Scientist: What surface of the target does this nanobody cover?

Colleague: A largely helical face of durum wheat heat shock protein 70, with nonpolar and aromatic side chains set among charged ones. Every structure here, and every gain, loss or tie, is a computational estimate rather than a measurement.

Scientist: These are the sequences, numbered sequentially along each chain, with no antibody numbering scheme.

Target: MVQEAEEFAEDRKVRDKVDARNKLEACIYSAQPTANGELGDKMDDGDREKVREAAREAIDWLEANPEADKDDYVEKLKQLEDVCSPAFATAYGNSGGGHDDDAEEDNDQDEL

Starting nanobody: EVQLVESGGGLVQAGGSLRLSCVASGITLSEFNVAWYRQPPGNERDWVATIIFSTPVYADSVKGRFTVSRDNAKNTLYLQMNSLEPEDTATYYCWDAPNDIWGQGTLVTVSS

Structure prediction before any mutation:
Amino acid sequence: MVQEAEEFAEDRKVRDKVDARNKLEACIYSAQPTANGELGDKMDDGDREKVREAAREAIDWLEANPEADKDDYVEKLKQLEDVCSPAFATAYGNSGGGHDDDAEEDNDQDEL
Amino acid sequence: EVQLVESGGGLVQAGGSLRLSCVASGITLSEFNVAWYRQPPGNERDWVATIIFSTPVYADSVKGRFTVSRDNAKNTLYLQMNSLEPEDTATYYCWDAPNDIWGQGTLVTVSS
């Protein structure tokens, strides 16, 4: 009874760690193509570079920390999210609101 | 074959609701940066809603009326659209940003 409960708890720990690592890897390997593609073209240059750097730092961290625990992967994912989410959210807003060469005659009403 | 297939579009009266689905096949839908766009008749494609990591983000024009969600087990992205207005009439597309894959679109028509 107790020994079986301990085995299930240990198995759950291993699955949770692998799941957290897989989640982090999926997010890292999605962030760079997203920043380098069409959405990245709508990003402020500073934001785009922050996303690229955060993804690179996370890759380097993974290589340097092969013995990381679940909580370490979750924390690293949070750090990546904190950098990437506002940058991508702004980029999506810009894709709906850009107007640098829209109907110039309309926009000249206030130039006086 | 890798594709995204939208469904759930149709004709609805103003004030009504629709739920759109986007099912991925041949690829796993990305864990983040999966978006809904719409193209009103005769207009450019506009961003509607995105899931960034685990956070939904919305265009101002749909905030409070639309809800984006994902079911990873079904490899499906959803858009719940409530309080529909004639201005919501458009072809709705899903986009997997990291892989740069668009669906074929589903038409939503909101009659006054």
């Amino acid at each position: 009874m107790v020994q079986e409960a301990e085995e299930f708890a240990e198995d759950r720990k291993v699955r949770d760690k692998v799941d957290a690592r897989n989640k982090l890897e999926a997010c890292i390997y999605s962030a760079q193509p997203t920043a380098n593609g069409e959405l990245g073209d709508k990003m402020d240059d500073g934001d785009r570079e922050k996303v690229r750097e955060a993804a690179r730092e996370a890759i380097d961290w993974l290589e340097a920390n092969p013995e990381a625990d679940k909580d370490d992967y979750v924390e690293k994912l949070k750090q990546l999210e904190d950098v990437c989410s506002p940058a991508f959210a702004t980029a999506y807003g810009n894709s709906g609101g850009g107007h640098d060469d829209d109907a110039e005659e309309d926009n000249d009403q206030d130039e006086l | 074959e890798v594709q995204l297939v939208e469904s759930g579009g149709g004709l609805v009266q103003a004030g009504g609701s629709l739920r759109l689905s986007c099912v991925a096949s041949g690829i796993t839908l990305s864990e983040f940066n999966v978006a809904w766009y719409r193209q009103p008749p005769g207009n450019e494609r506009d961003w509607v809603a995105t899931i960034i990591f685990s956070t939904p983000v919305y265009a101002d024009s749909v905030k409070g009326r639309f809800t984006v969600s994902r079911d990873n087990a079904k490899n499906t992205l959803y858009l719940q659209m409530n309080s529909l207005e004639p201005e919501d009439t458009a072809t709705y597309y899903c986009w997997d940003a990291p892989n740069d894959i668009w669906g074929q679109g589903t038409l939503v028509t909101v009659s006054s």

Take Asp100Arg in the binder's CDR3, where the aspartate lies near the like charge of target Glu38. Where does this mutant stand against the start?

Colleague: Far behind in predicted binding, so the start stays. Arginine forms a salt bridge with Glu38 and touches target Gly37, but binder Phe53 loses target Leu77 and Leu80, and binder Pro98 loses target Ser30. That packing may matter more than the charge pair.

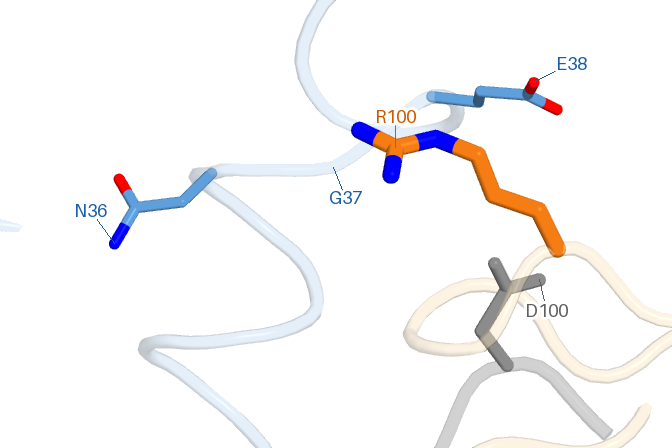
Asp100Arg beside target Gly37 and Glu38, with the old side chain gray, the new one orange and target residues blue. Dashes in these pictures mark polar contacts in a single prediction; the description keeps to bonds found in a majority of the models.

Scientist: In Asn33Leu + Thr50Val + Pro56Lys, CDR1's Asn33 hydrogen-bonds to target Tyr92, and both it and CDR2's Thr50 rest against that tyrosine. Pro56 has no lasting contact. Does affinity go up or down?

Colleague: Up, by prediction, making this the best design so far. Leu33 meets target Phe88 and Tyr92, Val50 stays against Tyr92, and Lys56 has no regular partner. The binder repositions, gaining hydrogen bonds from its Tyr37 to Tyr92 and its Ser54 to target Glu81. Nonpolar side chains plausibly suit the aromatic patch, though no single mutation can take credit.

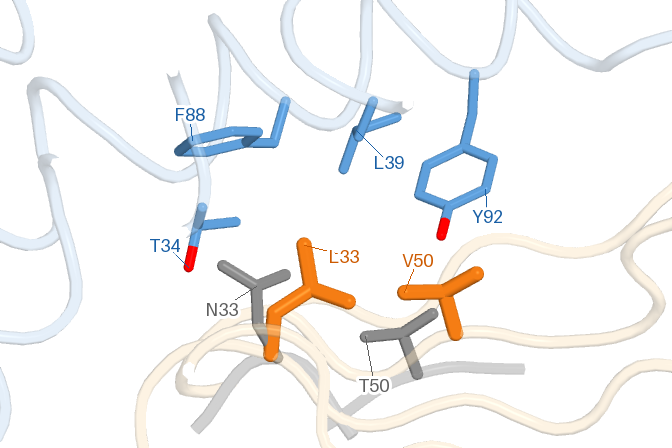
Asn33Leu and Thr50Val with target Phe88 and Tyr92.

Scientist: From there, how does binding shift with Leu33Val + Ile52Met + Ala59Pro? Leu33 has that aromatic pair. In CDR2, Ile52 lies against target Ser85, Phe88 and Ala89, with a backbone hydrogen bond to Ser85, while Ala59 has no stable contact.

Colleague: It shifts far downward in the prediction. The binder moves, Val33 meets target Thr34 and Leu39 instead, Met52 keeps only Phe88, and Pro59 finds no partner. Weaker coverage of the aromatic patch is a likely cause.

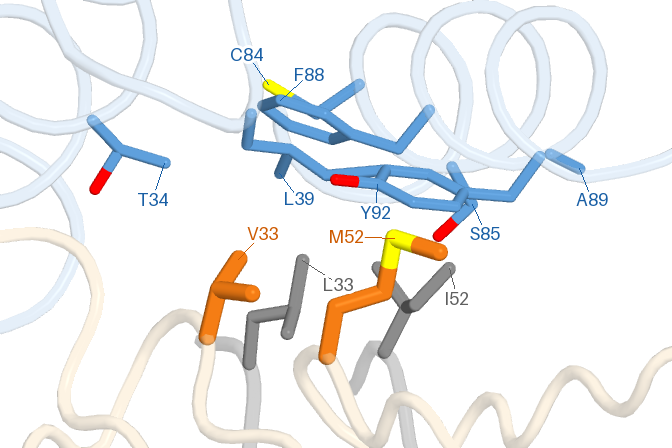
Ile52Met and Leu33Val among target Thr34, Leu39, Ser85, Phe88 and Tyr92.

Scientist: CDR2's Phe53 nestles against target Cys27, Leu77, Leu80 and Glu81. How does Phe53Tyr compare with the best design so far?

Colleague: It is predicted to fall far behind. Tyrosine loses Leu80 and the binder shifts. This mostly nonpolar pocket may lack room for the added hydroxyl.

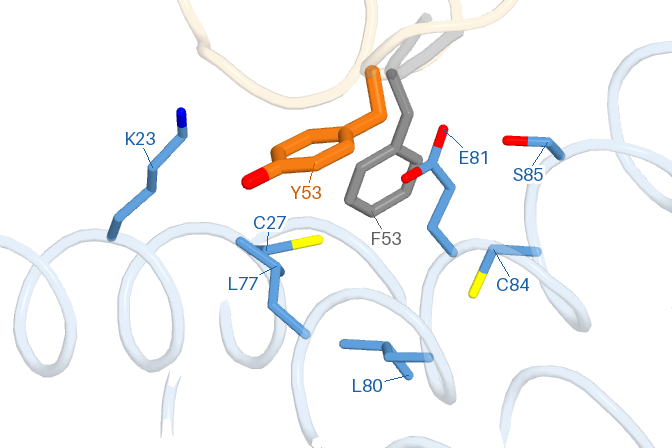
Phe53Tyr with target Cys27, Leu77, Leu80 and Glu81.

Scientist: What about Ser30Asn + Ile52Asn + Ala97Glu? Binder Ser30, in CDR1, grazes the target's own Ser30, Ile52 covers target Ser85, Phe88 and Ala89, and CDR3's Ala97 brushes target Thr34. Up or down?

Colleague: Sharply down, computationally, and no reliable binding arrangement emerges. A polar group replacing Ile52 could be costly, but there are no dependable contacts to check that against.

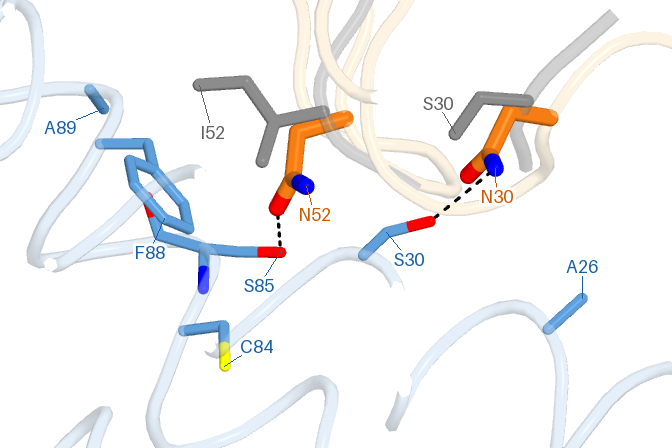
Ile52Asn and Ser30Asn near target Ser30, Ser85, Phe88 and Ala89.

Scientist: CDR3's Pro98 rests on target Ser30. Does Pro98Leu shift binding?

Colleague: Downward, in the model. Leucine keeps Ser30 and adds target Ala26, while binder Phe32 loses target Cys84. A bulkier residue may fit this spot less comfortably.

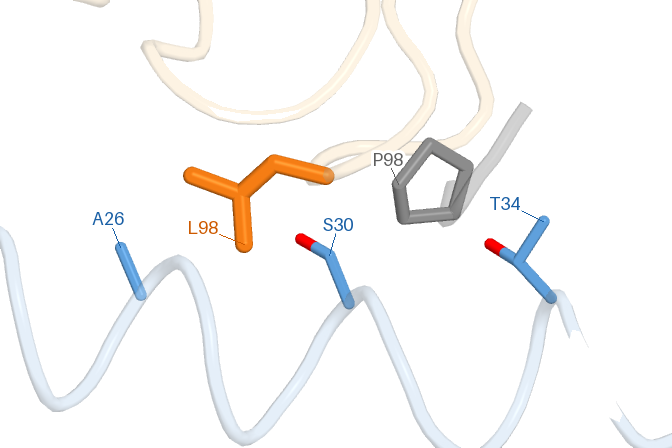
Pro98Leu beside target Ala26 and Ser30.

Scientist: Consider Phe32Leu + Val50Thr + Ser54Arg. CDR1's Phe32 spans target Cys27, Ser30, Ala31, Thr34, Cys84 and Phe88. Val50 touches target Tyr92, and CDR2's Ser54 hydrogen-bonds to target Glu81. Ahead or behind?

Colleague: Behind, by prediction. The binder shifts, Thr50 hydrogen-bonds to Tyr92, and Arg54 makes a salt bridge with Glu81 and a backbone hydrogen bond with target Asp106. But Leu32 gives up Cys27, Ala31 and Cys84, which may outweigh those gains.

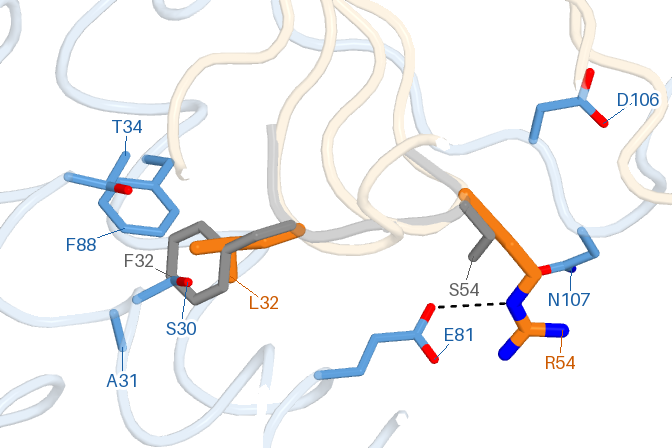
Phe32Leu and Ser54Arg with target Ser30, Thr34, Glu81, Phe88 and Asp106.

Scientist: Which way does Pro98Tyr push affinity, replacing the proline against target Ser30?

Colleague: Down, as modelled. Like leucine, tyrosine reaches target Ala26 and Ser30 while binder Phe32 loses target Cys84. The binder also moves, again suggesting that bulk is awkward here.

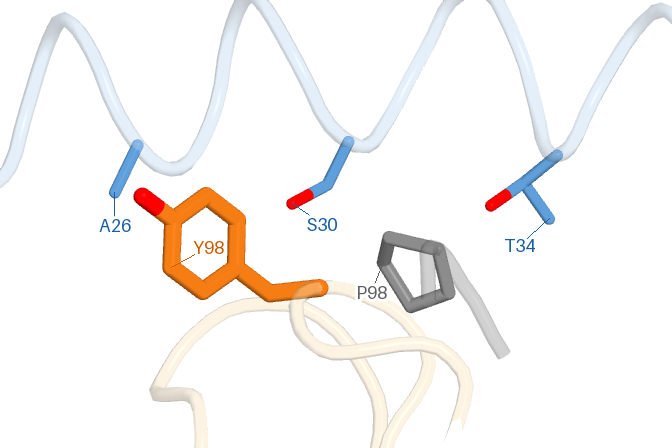
Pro98Tyr beside target Ala26 and Ser30.

Scientist: And Ser54Asn + Lys56His + Pro98Ser? Ser54 bonds to target Glu81, Lys56 has no fixed partner, and Pro98 touches target Ser30. Any shift?

Colleague: Essentially none is predicted, so the best design so far stays. Asn54 keeps a hydrogen bond to Glu81, Ser98 makes one to Ser30, and His56 remains unpaired. Binder Glu31 loses its salt bridge to target Lys23, and binder Phe32 loses target Cys84. Gains and losses may cancel, and losing Cys84 need not be decisive.

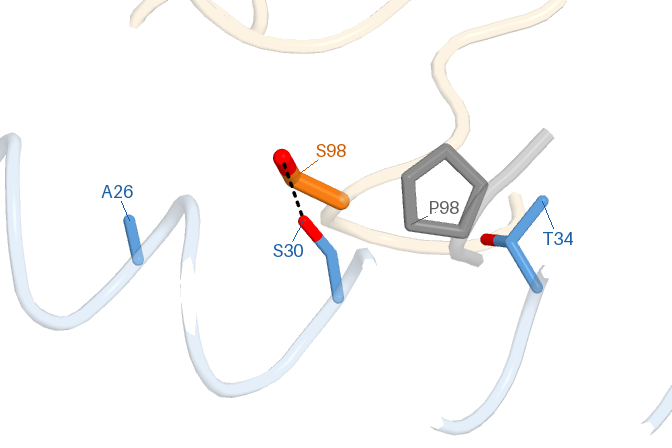
Pro98Ser with target Ala26, Ser30 and Thr34.

Scientist: Where does Val50Thr + Lys56Glu + Pro98Ala stand? Val50 touches target Tyr92, Lys56 nothing consistently, and Pro98 target Ser30.

Colleague: Behind in predicted binding. Thr50 hydrogen-bonds to Tyr92, Glu56 has no stable contact, Ala98 only skims Ser30, and binder Phe32 again loses target Cys84. Thinner packing could contribute, as could negative charge near the target's acidic tail.

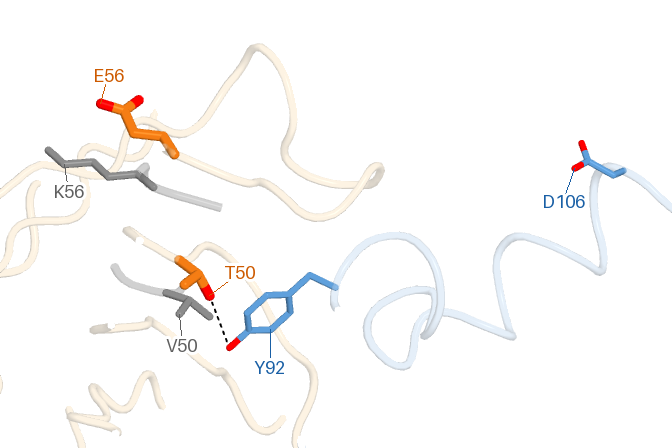
Val50Thr and Lys56Glu with target Tyr92 and Asp106.

Scientist: Does Phe53Trp, in the pocket of target Cys27, Leu77, Leu80 and Glu81, raise or lower affinity?

Colleague: It lowers predicted affinity greatly. Tryptophan loses both leucines and meets target Cys84 and Ser85 instead, while binder Thr55 gains a hydrogen bond to Ser85. Taken with tyrosine, this suggests a pocket sized for phenylalanine.

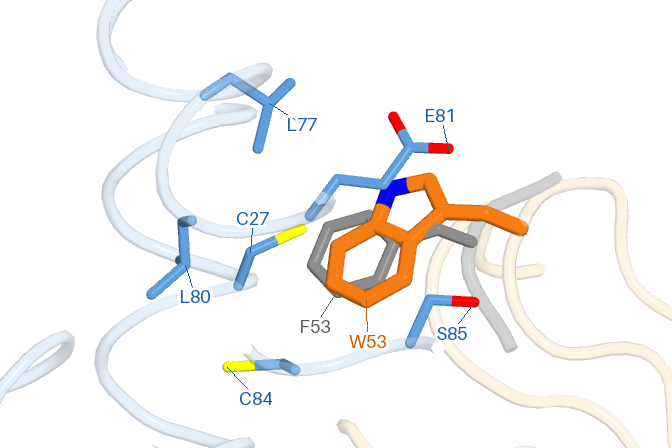
Phe53Trp among target Cys27, Leu77, Leu80, Glu81, Cys84 and Ser85.

Scientist: Binder Lys56 has no persistent contact. Does Lys56Leu shift anything?

Colleague: Predicted binding shifts downward. Leucine has no persistent contact either, so contacts don't explain it. An exposed position near acidic target residues may prefer a polar, nonacidic side chain.

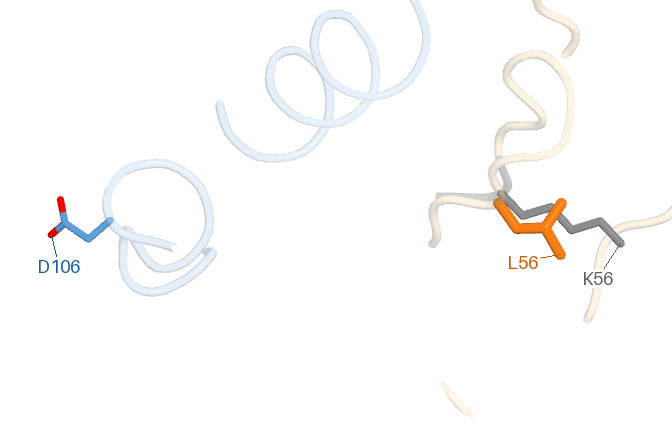
Lys56Leu near target Asp106.

Scientist: Binder Ala97 only brushes target Thr34. How does Ala97Gly compare?

Colleague: It trails in the prediction. That light contact disappears, and binder Leu33 loses target Phe88. Glycine may loosen CDR3 and the packing beside it.

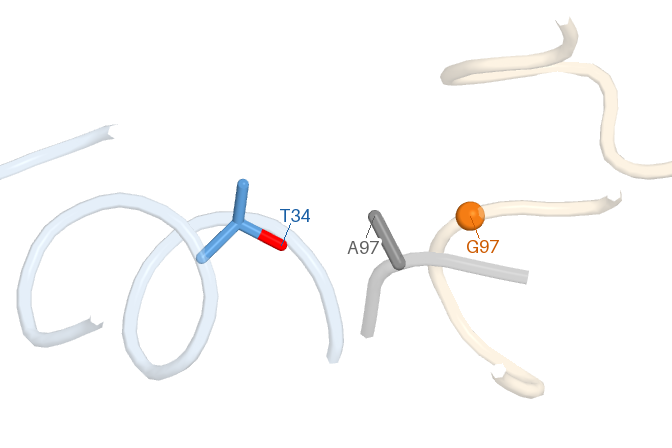
Ala97Gly near target Thr34.

Scientist: Ser54 holds target Glu81 through hydrogen bonds, including a backbone one. Up or down for Ser54Ile?

Colleague: A long way down, by prediction. Isoleucine scarcely reaches Glu81, and the binder shifts. A branched, nonpolar side chain probably suits these acidic surroundings poorly.

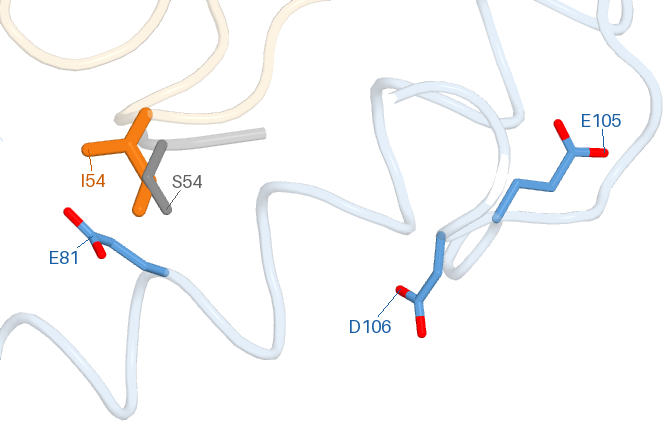
Ser54Ile with target Glu81, Glu105 and Asp106.

Scientist: How does binding shift with Ser54Arg alone, replacing that same partner of target Glu81?

Colleague: Upward in the model, and it becomes the best design so far. Arginine gives up the Glu81 hydrogen bonds and lies against target Asp106. Its positive charge plausibly complements the acidic tail. The earlier setback with this mutation therefore probably comes from Phe32Leu, Val50Thr or both.

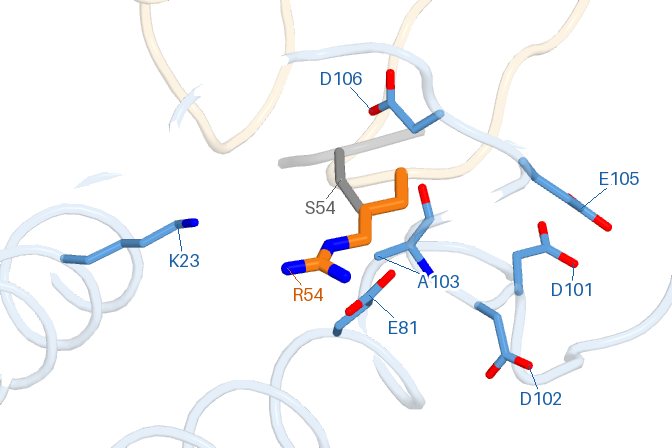
Ser54Arg near target Glu81, Glu105 and Asp106.

Scientist: With Arg54 in place, CDR1's Glu31 rests against target Lys23. Where does Glu31Leu stand?

Colleague: Ahead in predicted binding, so it is carried forward. Leucine touches Lys23 and adds target Cys27 and Leu112. Binder Phe53 and Arg54 also reach Leu112, although Phe53 loses target Leu77. A small hydrophobic cluster seems to form around the target's terminal residue.

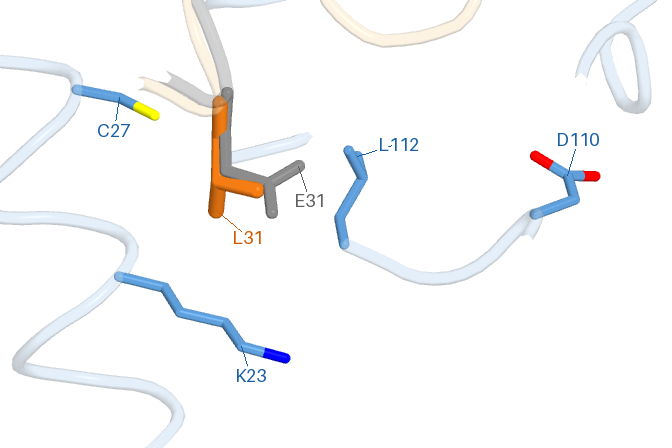
Glu31Leu with target Lys23, Cys27 and Leu112.

Scientist: Take Leu31Tyr + Phe32Met + Tyr58Ala. Leu31 touches target Lys23, Cys27 and Leu112, Phe32 bridges the helices bearing target Cys27 and Phe88, and CDR2's Tyr58 pairs its backbone with that of target Gly98. Up or down?

Colleague: Down, as computed. Tyr31 gains target Leu77 and a hydrogen bond to target Glu81 but loses Leu112. Met32 loses target Cys84, and Ala58 loses the backbone pairing. As the binder shifts, its Phe53 leaves Cys27 and Leu112, and its Ile52 loses the bond to target Ser85. The disrupted cluster may be responsible, but the mutations can't be separated.

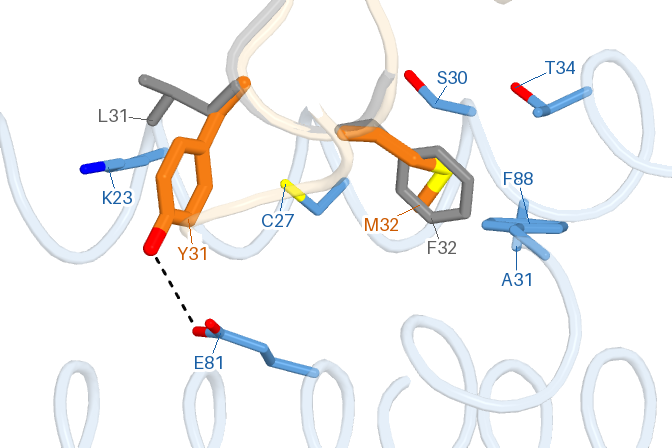
Phe32Met and Leu31Tyr with target Lys23, Cys27, Thr34, Glu81 and Phe88.

Scientist: Which design is best overall?

Colleague: The one carrying Glu31Leu + Asn33Leu + Thr50Val + Ser54Arg + Pro56Lys. It is predicted to bind far better than the start, with a confidently modelled interface. There, Arg54 forms a salt bridge with target Glu81, despite the nearby like charge of target Lys78, and Lys56 touches target Asp106.

Final nanobody: EVQLVESGGGLVQAGGSLRLSCVASGITLSLFLVAWYRQPPGNERDWVAVIIFRTKVYADSVKGRFTVSRDNAKNTLYLQMNSLEPEDTATYYCWDAPNDIWGQGTLVTVSS

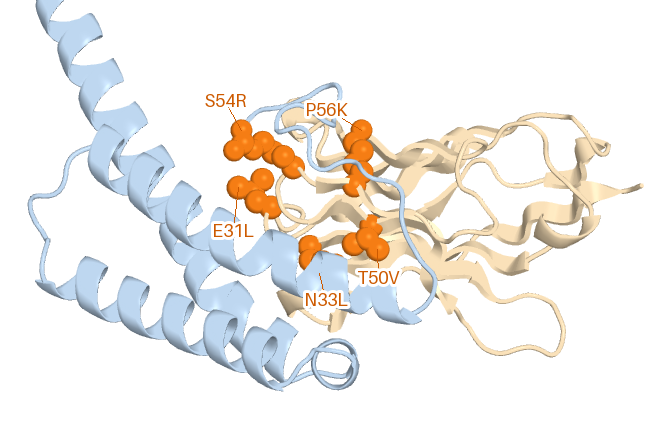
The whole final complex, with the target pale blue, the binder pale orange and side chains that differ from the start as orange spheres.

Scientist: So what does this target want from a binder?

Colleague: The predictions favor a hydrophobic core with positive charge at its edge. Binder Phe32 bridges the helices, while Leu31 and Phe53 gather around target Cys27 and Leu112. Binder Leu33, Val50 and Ile52 cover the patch around target Phe88 and Tyr92, with binder Tyr37 hydrogen-bonding to the tyrosine. Support for positions 32, 33, 50 and 52 comes only from combined mutations. Arg54 and Lys56 suit the acidic neighborhood of target Glu81 and Asp106, and CDR3 does well with compact Ala97 and Pro98.

The predictions disfavor larger rings at binder position 53, nonpolar replacements at 54 or 56, glycine at 97, bulk at 98 and arginine at 100. A new salt bridge or hydrogen bond is not expected to help if the surrounding packing suffers.